Designing an antibody Fv against RsbRA

A lysine stands out from a helix of the bacterial RsbT co-antagonist protein RsbRA, offering a positive charge at its tip and a hydrocarbon stalk to pack against. Our binder, an antibody Fv, is modelled over this helix and the neighbouring loops. All structures and outcomes here are computed, and none is measured.

Target sequence: MKLWDGVLALPMIGTLDSQRTQVVMESLLQRIVDTGSEIAIIDITSVPTVDTLVAQHLLKTVTAIRLMGADAIISGVRPQIAQTIVHLGLDLQGIVTKANLADALGLALKRTGLTVTQAMR

Starting Fv: VH: QVQLVESGGNVVQPGRSLRLSCTASGFLSSFDLMHWVRQAPDKGLEWVAIISVDQKFQFYADSVKGRFTISRDNSKDTLYLQMNSLRAEDTAVYYCAKWDISDFTLHGMDVWGQGTTVTVSS VL: DIQMTQSPSTLSASVGDRVTITCRASQSIDDSLAWYQQKPGKAPKLLIYKASSLESGVPSRFSGSGSGTEFTLTISGLQPDDFATYYCQQEYKGITFGQGTKVEIK

A model of the two together, with the target as the first chain:
């Protein structure tokens, strides 16, 4: 979903498995190419748990977004999910996380370098 | 332990094509990422292309986009780099390398081949 | 693209010296930085990942530090085997190598 120039957001909804995550990732990556987006926000607010396979797909998605020259922000990382990610041994270094989508959007605005003339639209 | 062996380097004329191969021995996870990295004689290291082992993602450096294609044969554990419209600037040693994310840590390129030499000259 | 600038380009040192190589990123890369050692005619070898984590089998005289835009590789007690070229590499956004730092015998 394109929120404004240079920013896409992807809500991940419901139970994530390897197959569904791959389909969603391919769609997001294609959308980044098509729009030339600078920032992609992956929102996991509606993801109840993160297991090993889901975690690997999240890292792979963030890696792919970054390799395309875009930033990746994960939003909806509540304290319980953050603790689970750490317990699974996930490396969150270099991955920007925010508790909610609003905070992620605020960071996306800052990082796109939007001026008053661009942001007032 | 994964080992990588490149092959297919040669001397070719500008405008010609060449195909490099990288054969992996040992286990590769479907979440591993494979790279081509090159090094010209008078330059440092330059990243060229990346593909995931499951072939869902492929990306290229701007300097090779549209001319080079990275691919993988699922049945042979072999990575390829198809290089078309070769230029003198493509003269380099070409390495394949593995980026391991299977243990949830981004480890950089932890396994490298020994390289194969491509020379583009008239 | 995120530009990686190493300094110095070349340094001369003696066995036993403490040497420091600096890598500067054109924008913040948090800790998404790796260091490689390369000897002539050989492939690069990973030394440090995540700015400061030592790769398995790498001697403890190698250490990395920094985050954001400024990073260092330090060799404490330089050995004959350490005369090589060193590269930093960012993996925060795209993949970019520094231009290299050659460590030579004084």
């Amino acid at each position: 979903m394109k929120l404004w120039d240079g920013v896409l957001a992807l809500p991940m909804i419901g139970t994530l498995d390897s197959q569904r995550t791959q389909v969603v990732m391919e769609s997001l990556l294609q959308r980044i190419v098509d729009t030339g987006s600078e920032i992609a926000i992956i929102d996991i607010t509606s993801v109840p748990t993160v297991d090993t396979l889901v975690a690997q797909h999240l890292l792979k998605t963030v890696t792919a977004i970054r390799l395309m020259g875009a930033d990746a922000i994960i939003s909806g990382v509540r304290p319980q999910i953050a603790q689970t990610i750490v317990h699974l041994g996930l490396d969150l270094q270099g991955i920007v996380t925010k508790a909610n989508l609003a905070d992620a959007l605020g960071l996306a605005l800052k990082r796109t370098g939007l001026t008053v003339t661009q942001a007032m639209r | 332990q994964v080992q990588l062996v490149e092959s297919g380097g040669n001397v070719v004329q500008p405008g010609r094509s060449l195909r490099l191969s990288c054969t992996a021995s040992g286990f590769l996870s479907s979440f591993d990422l494979m790279h081509w990295v090159r090094q010209a004689p008078d330059k440092g290291l330059e990243w060229v292309a990346i593909i995931s082992v499951d072939q869902k993602f492929q990306f290229y450096a701007d300097s090779v986009k549209g001319r080079f294609t990275i691919s993988r044969d699922n049945s042979k554990d072999t990575l390829y780099l198809q290089m078309n419209s070769l230029r003198a600037e493509d003269t380099a040693v070409y390495y394949c390398a593995k980026w391991d994310i299977s243990d949830f840590t981004l480890h950089g390129m932890d396994v490298w081949g020994q390289g194969t030499t491509v020379t583009v000259s008239s | 693209d995120i530009q990686m600038t190493q300094s110095p380009s070349t340094l001369s040192a003696s066995v036993g010296d403490r040497v420091t190589i600096t890598c500067r990123a054109s924008q913040s890369i948090d800790d998404s930085l790796a260091w490689y050692q390369q000897k002539p005619g050989k492939a690069p070898k990973l030394l440090i990942y995540k700015a400061s984590s030592l790769e398995s089998g790498v001697p403890s005289r190698f250490s990395g530090s920094g985050s954001g835009t400024e990073f260092t590789l330090t060799i404490s007690g330089l050995q004959p085997d350490d005369f090589a070229t060193y590269y930093c590499q960012q993996e925060y956004k795209g993949i970019t190598f520094g231009q290299g730092t050659k460590v030579e015998i004084k």

Numbering runs sequentially along each chain, without an antibody numbering scheme. The lysine is target Lys60. Each mutant is made from the running best, initially the starting Fv, and compared with it.

Mutant 1. Predicted binding to the target after heavy-chain F31D and F104Y: reduced. Beforehand, heavy-chain Phe31 in CDR-H1 rests on target Gln56 and His57, while Phe104 in CDR-H3 lies against target Thr52, Ala55, Gln56, Leu59 and Leu90. The mutant cannot be placed reliably, so its contacts are unknown. A hydroxyl might sit poorly near those leucines, but the swaps cannot be separated. Neither is kept.

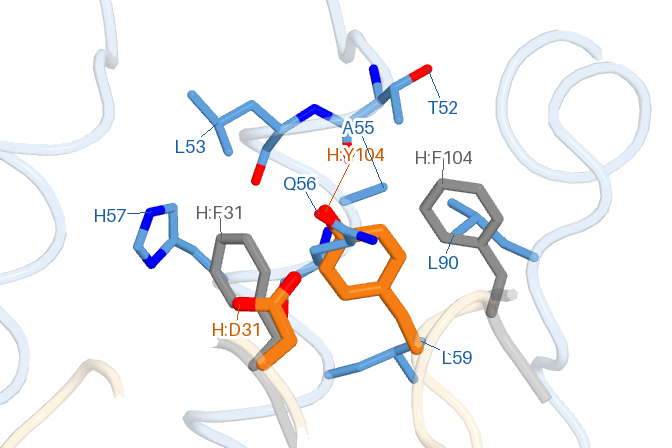
Heavy-chain F31D and F104Y laid onto the earlier pose near target Gln56, His57, Leu59 and Leu90, with old side chains gray, new ones orange and target residues blue. These views use one predicted model apiece and draw its polar contacts as dashes; some don't hold up in repeat predictions, and the text doesn't count them.

Mutant 2. According to the structural model, heavy-chain F31D with light-chain D30Y increases binding to the target. Heavy-chain Asp31 trades the ring's packing for a salt bridge to target Lys60, while heavy-chain Asp54 loses its own bridge to that lysine. In CDR-L1, light-chain Tyr30 touches target Gly94 as the aspartate did, but a flat ring may cover a glycine's exposed backbone better. Either swap could supply the gain, and both enter the running best.

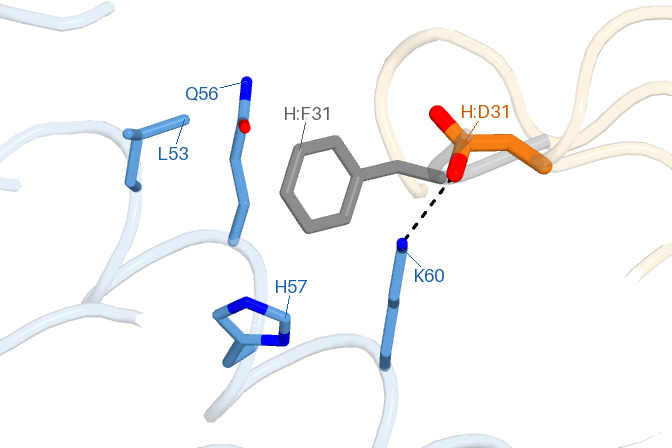
Heavy-chain F31D beside target Gln56, His57 and Lys60.

Mutant 3. Following heavy-chain F104Q, this binder is expected to bind about as tightly as the running best. The phenylalanine touches target Gln56, Leu59, Lys60 and Leu90, whereas glutamine retains only Gln56. That lost packing costs surprisingly little, suggesting that an aromatic ring is not essential here. With nothing gained, heavy-chain Phe104 stays.

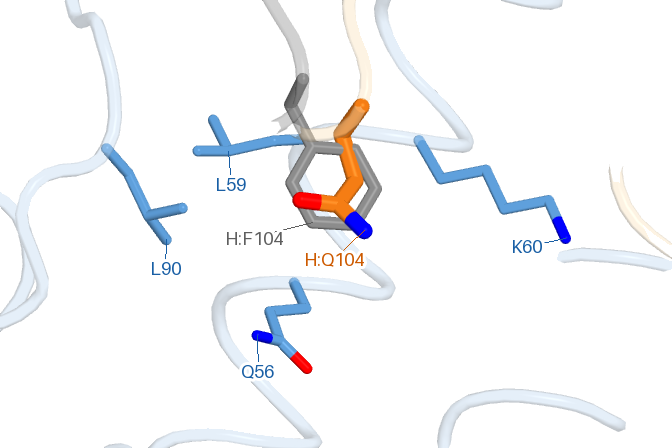
Heavy-chain F104Q with target Gln56, Leu59, Lys60 and Leu90.

Mutant 4. Carrying heavy-chain D31F and V53I plus light-chain Y30D, the binder forms a predicted interaction far weaker than that of the running best. These swaps undo mutant 2, removing the acid that pairs with target Lys60 and the ring on target Gly94. They also enlarge heavy-chain Val53, a CDR-H2 residue with no lasting target contact. No dependable pose emerges. The reversals are plausible causes, though the isoleucine may contribute, and all three are dropped.

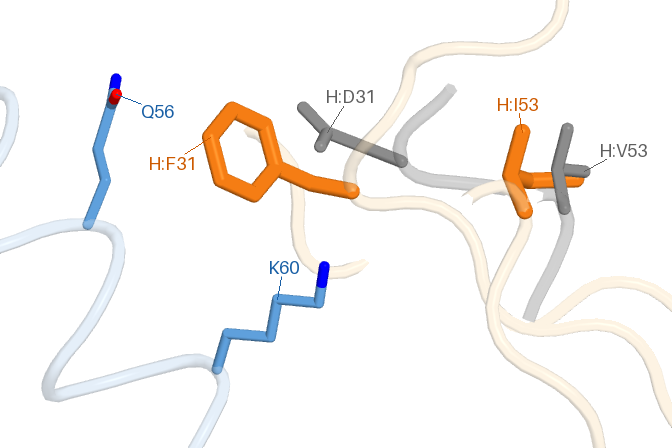
Heavy-chain D31F and V53I, shown with target Gln56 and Lys60.

Mutant 5. Predicted binding to the target after heavy-chain D31Q and light-chain Y30T: greatly reduced. Glutamine can hydrogen-bond but cannot form a salt bridge with target Lys60, and threonine offers target Gly94 much less surface than tyrosine. The pose is again uncertain. At least one of heavy-chain Asp31 and light-chain Tyr30 evidently matters, and both stay.

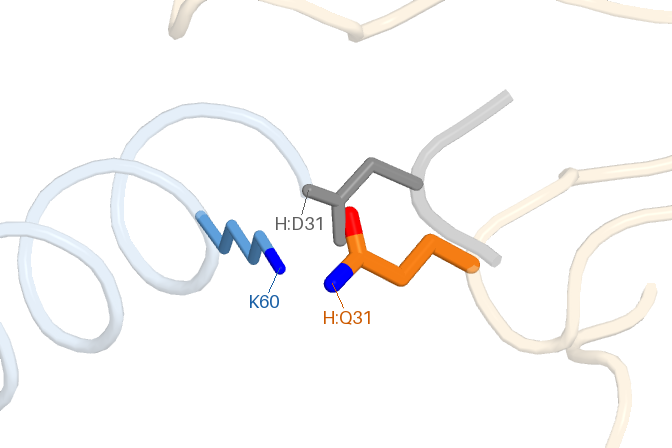
Heavy-chain D31Q, shown with target Lys60.

Mutant 6. According to the structural model, heavy-chain F59V and F104W with light-chain Y92L sharply decrease binding. Three aromatic contacts change at once: heavy-chain Phe59 on target Met68, heavy-chain Phe104 around target Leu59 and Leu90, and light-chain Tyr92, in CDR-L3, on target Arg66 and Gly94. Valine and leucine may leave gaps, and tryptophan may crowd the helix, but there is no trustworthy pose to check. None is kept.

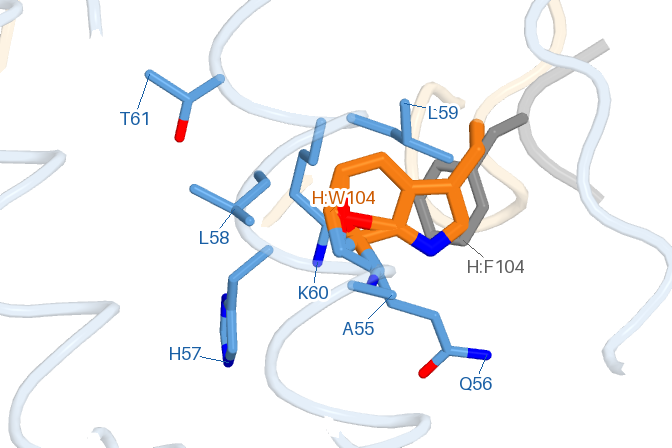
Heavy-chain F104W, shown with target Gln56, Leu59 and Lys60.

Mutant 7. Following heavy-chain K56G, this binder is expected to bind the target more tightly. The CDR-H2 lysine forms a salt bridge with target Glu26, whereas glycine only grazes target Gln22 and Met25. The Fv shifts: heavy-chain Ile50 gains target Leu67, and heavy-chain Gln55 packs against target Met25 and hydrogen-bonds to His57. Some contacts go, including the backbone hydrogen bond from light-chain Tyr92 to target Arg66. Glycine may let the loop settle in a way that outweighs the lost bridge. It joins the running best.

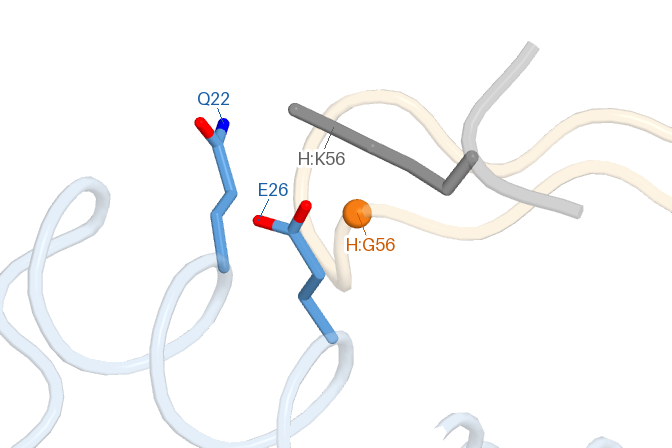
Heavy-chain K56G near target Gln22 and Glu26.

Mutant 8. Carrying heavy-chain F104P and T105S, the binder forms a weaker predicted interaction than the running best does. Proline touches target Leu59 and Leu90, but gives up the phenylalanine's contacts with Thr52, Ala55 and Gln56 and its backbone hydrogen bond to target Asp91. Serine loses the threonine's contact with Asp91 too, and the pose moves. Proline's constrained backbone, which lacks an amide hydrogen, may suit this spot poorly, although its effect is not isolated. Both swaps are dropped.

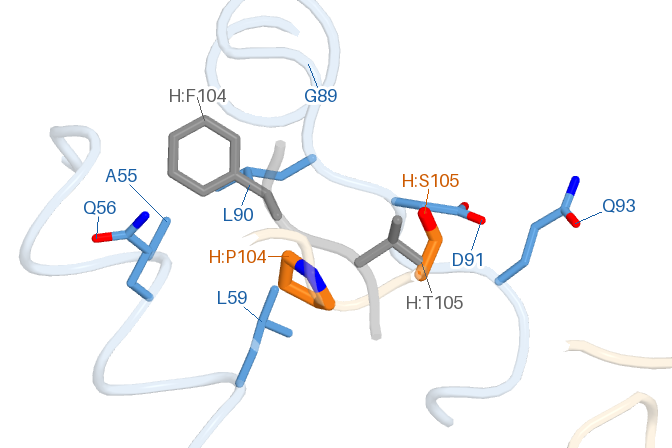
Heavy-chain F104P and T105S near target Gln56, Leu59, Leu90 and Asp91.

Mutant 9. Predicted binding to the target after heavy-chain F104W and light-chain K50H: reduced. Tryptophan keeps target Thr52, Ala55 and Gln56, but exchanges Leu90 for Leu88 and loses the backbone bond to Asp91. In CDR-L2, light-chain His50 hydrogen-bonds to target Gln93, replacing the lysine's salt bridge to Asp91. Heavy-chain Ile101 also leaves target Lys60. A looser hold on the Asp91 loop could explain the decline, and neither swap stays.

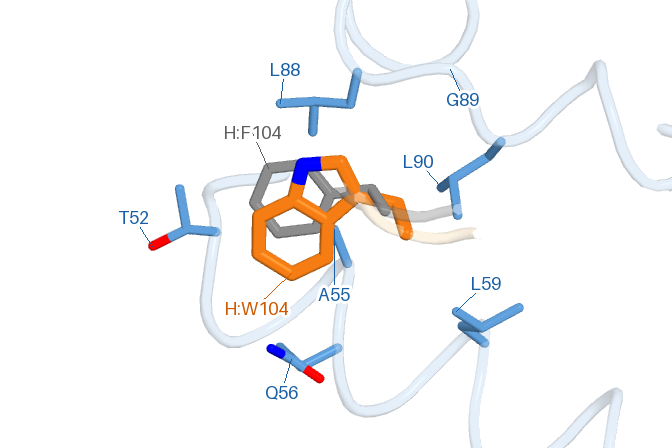
Heavy-chain F104W among target Thr52, Ala55, Gln56, Leu88 and Leu90.

Mutant 10. According to the structural model, heavy-chain D32Q with D54Y decreases binding. In the running best, heavy-chain Asp32 forms a salt bridge with target Lys60, whereas glutamine finds no stable partner. Heavy-chain Tyr54 gains packing on target Gln22 and Glu26 and a backbone hydrogen bond to Glu26, where the aspartate only skims the surface. Removing two acids near Lys60 probably costs more than these additions repay. Both aspartates remain.

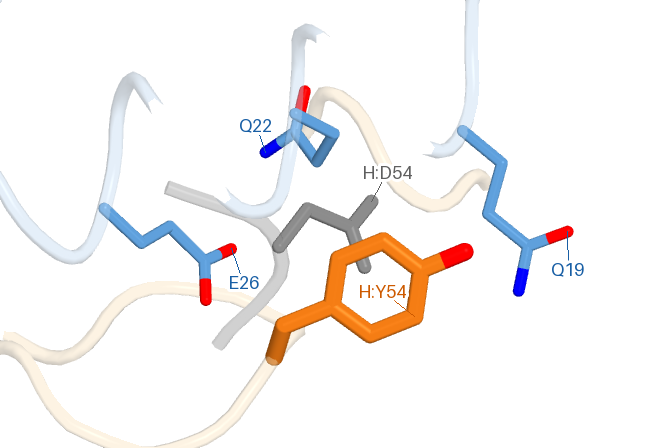
Heavy-chain D54Y near target Gln19, Gln22 and Glu26, with the old binder laid onto the new pose.

Mutant 11. Following light-chain E91L, this binder is expected to bind less tightly. Neither side chain at this CDR-L3 position contacts the target consistently. Elsewhere, heavy-chain Gln55 loses target Met25 and His57, while heavy-chain Trp99 gains target Leu67. These mixed changes do not explain the result, and the effect may be indirect, through loop shape. Light-chain Glu91 stays.

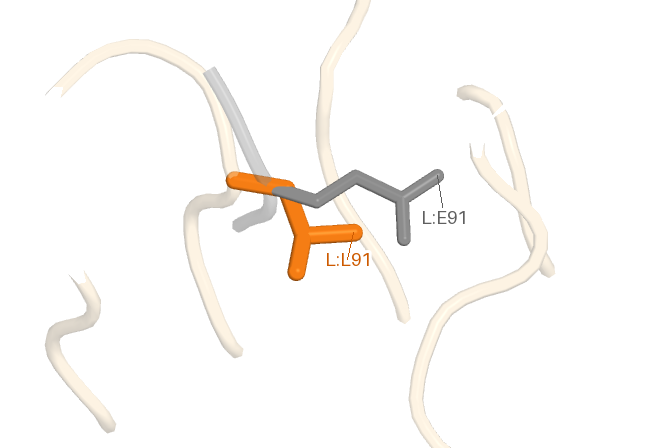
Light-chain E91L, with no target residue close enough to draw.

Mutant 12. Carrying heavy-chain W99M, T105S and L106P, the binder forms a stronger predicted interaction than the running best does. Within CDR-H3, Met99 gives up the tryptophan's packing on target Thr63, and Ser105 gives up the threonine's on target Asp91. Pro106, however, packs against target Thr63 and Leu67, where the leucine makes only glancing contact with the helix. The pose shifts, bringing heavy-chain Phe104 onto target Leu59 and Lys60 and heavy-chain Phe57 onto target Met68, while heavy-chain Gln55 loses contacts. A stiffer, less bulky loop may fit better. No swap can take sole credit, and all three are carried forward.

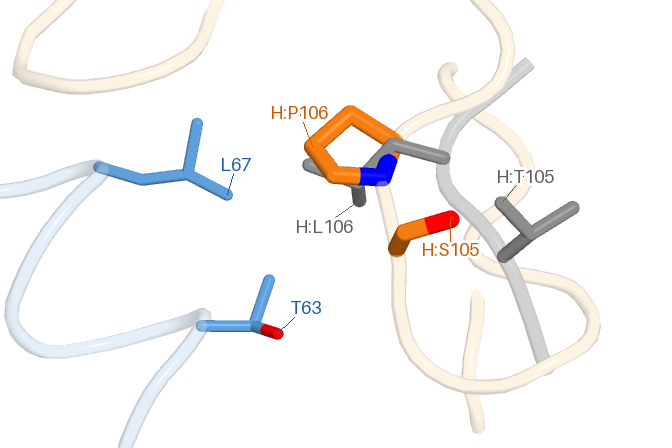
Heavy-chain L106P and T105S near target Thr63 and Leu67, with the old binder laid onto the new pose.

Mutant 13. Predicted binding to the target after heavy-chain F104D and light-chain Y30N and Y92H: reduced. Heavy-chain Asp104 retains target Leu59 and a backbone hydrogen bond to Thr63, but loses Gln56, Lys60 and Leu90. Light-chain Asn30 merely brushes target Gly94, where tyrosine covers both Gln93 and Gly94. Light-chain His92 scarcely reaches target Arg66, losing the tyrosine's packing and hydrogen bonds there and at Gly94. Since glutamine is tolerated at heavy-chain position 104, the new charge or the lost tyrosines are likelier causes than the missing phenylalanine ring. None is kept.

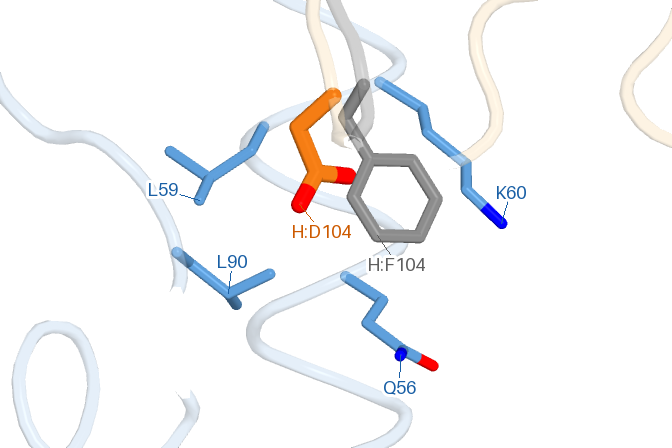
Heavy-chain F104D with target Gln56, Leu59, Lys60 and Leu90.

Mutant 14. According to the structural model, heavy-chain D54K with light-chain Y92F leaves binding essentially unaffected. Heavy-chain Asp54 has only a faint contact with target Glu26, and its replacement puts a positive charge near target Lys60. Light-chain Phe92 preserves the packing on target Arg66 and Gly94 and the backbone bond to Arg66, losing the hydrogen bond to Gly94. The ring seems to matter more than its hydroxyl, though the swaps could offset each other. The running best stands.

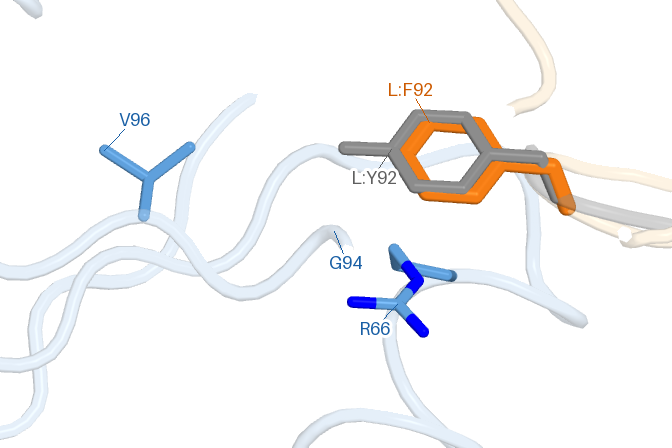
Light-chain Y92F beside target Arg66, Gly94 and Val96.

The best design overall is mutant 12, which carries heavy-chain F31D, K56G, W99M, T105S and L106P and light-chain D30Y. Its predicted binding is far better than that of the starting Fv, with moderate confidence in the modelled interface.

Final Fv: VH: QVQLVESGGNVVQPGRSLRLSCTASGFLSSDDLMHWVRQAPDKGLEWVAIISVDQGFQFYADSVKGRFTISRDNSKDTLYLQMNSLRAEDTAVYYCAKMDISDFSPHGMDVWGQGTTVTVSS VL: DIQMTQSPSTLSASVGDRVTITCRASQSIYDSLAWYQQKPGKAPKLLIYKASSLESGVPSRFSGSGSGTEFTLTISGLQPDDFATYYCQQEYKGITFGQGTKVEIK

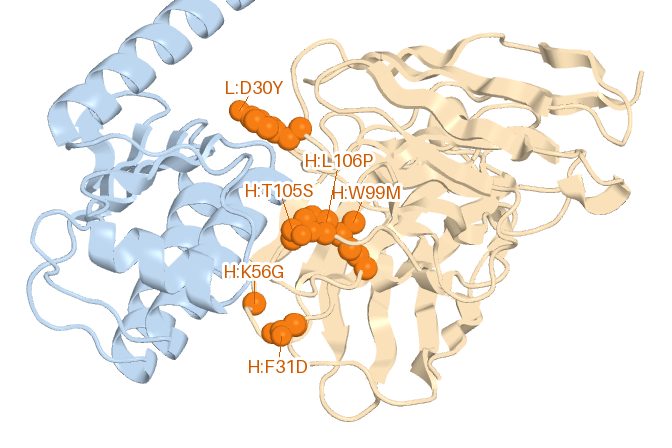
The whole final complex, with the target pale blue, the binder pale orange and side chains that differ from the start as orange spheres.

The predictions favor an acidic CDR-H1 facing target Lys60, with heavy-chain Asp31 forming the final salt bridge and Asp32 retained beside it. Around target Leu29, Thr63, Ala64, Leu67 and Met68, they favor nonpolar packing, supplied by heavy-chain Ile50, Phe57, Phe59 and Pro106 and light-chain Ile95. Heavy-chain Phe104 covers target Leu59 and Leu90. Glutamine there does about as well in an earlier design, while tyrosine, tryptophan, proline and aspartate appear only in poorer mutants, always with other swaps.

Over target Arg66, Gln93 and Gly94, the predictions favor aromatic rings at light-chain positions 30 and 92. Light-chain Tyr92 and Gly94 also use their backbones to hydrogen-bond to target Arg66, and light-chain Lys93 pairs with target Asp71. Glycine is preferred to lysine at heavy-chain position 56, even at the price of a salt bridge. The changes to avoid, on these predictions, are neutralizing the acids near target Lys60, shrinking the light-chain rings, and replacing light-chain Glu91 with leucine, although that position has no steady target contact.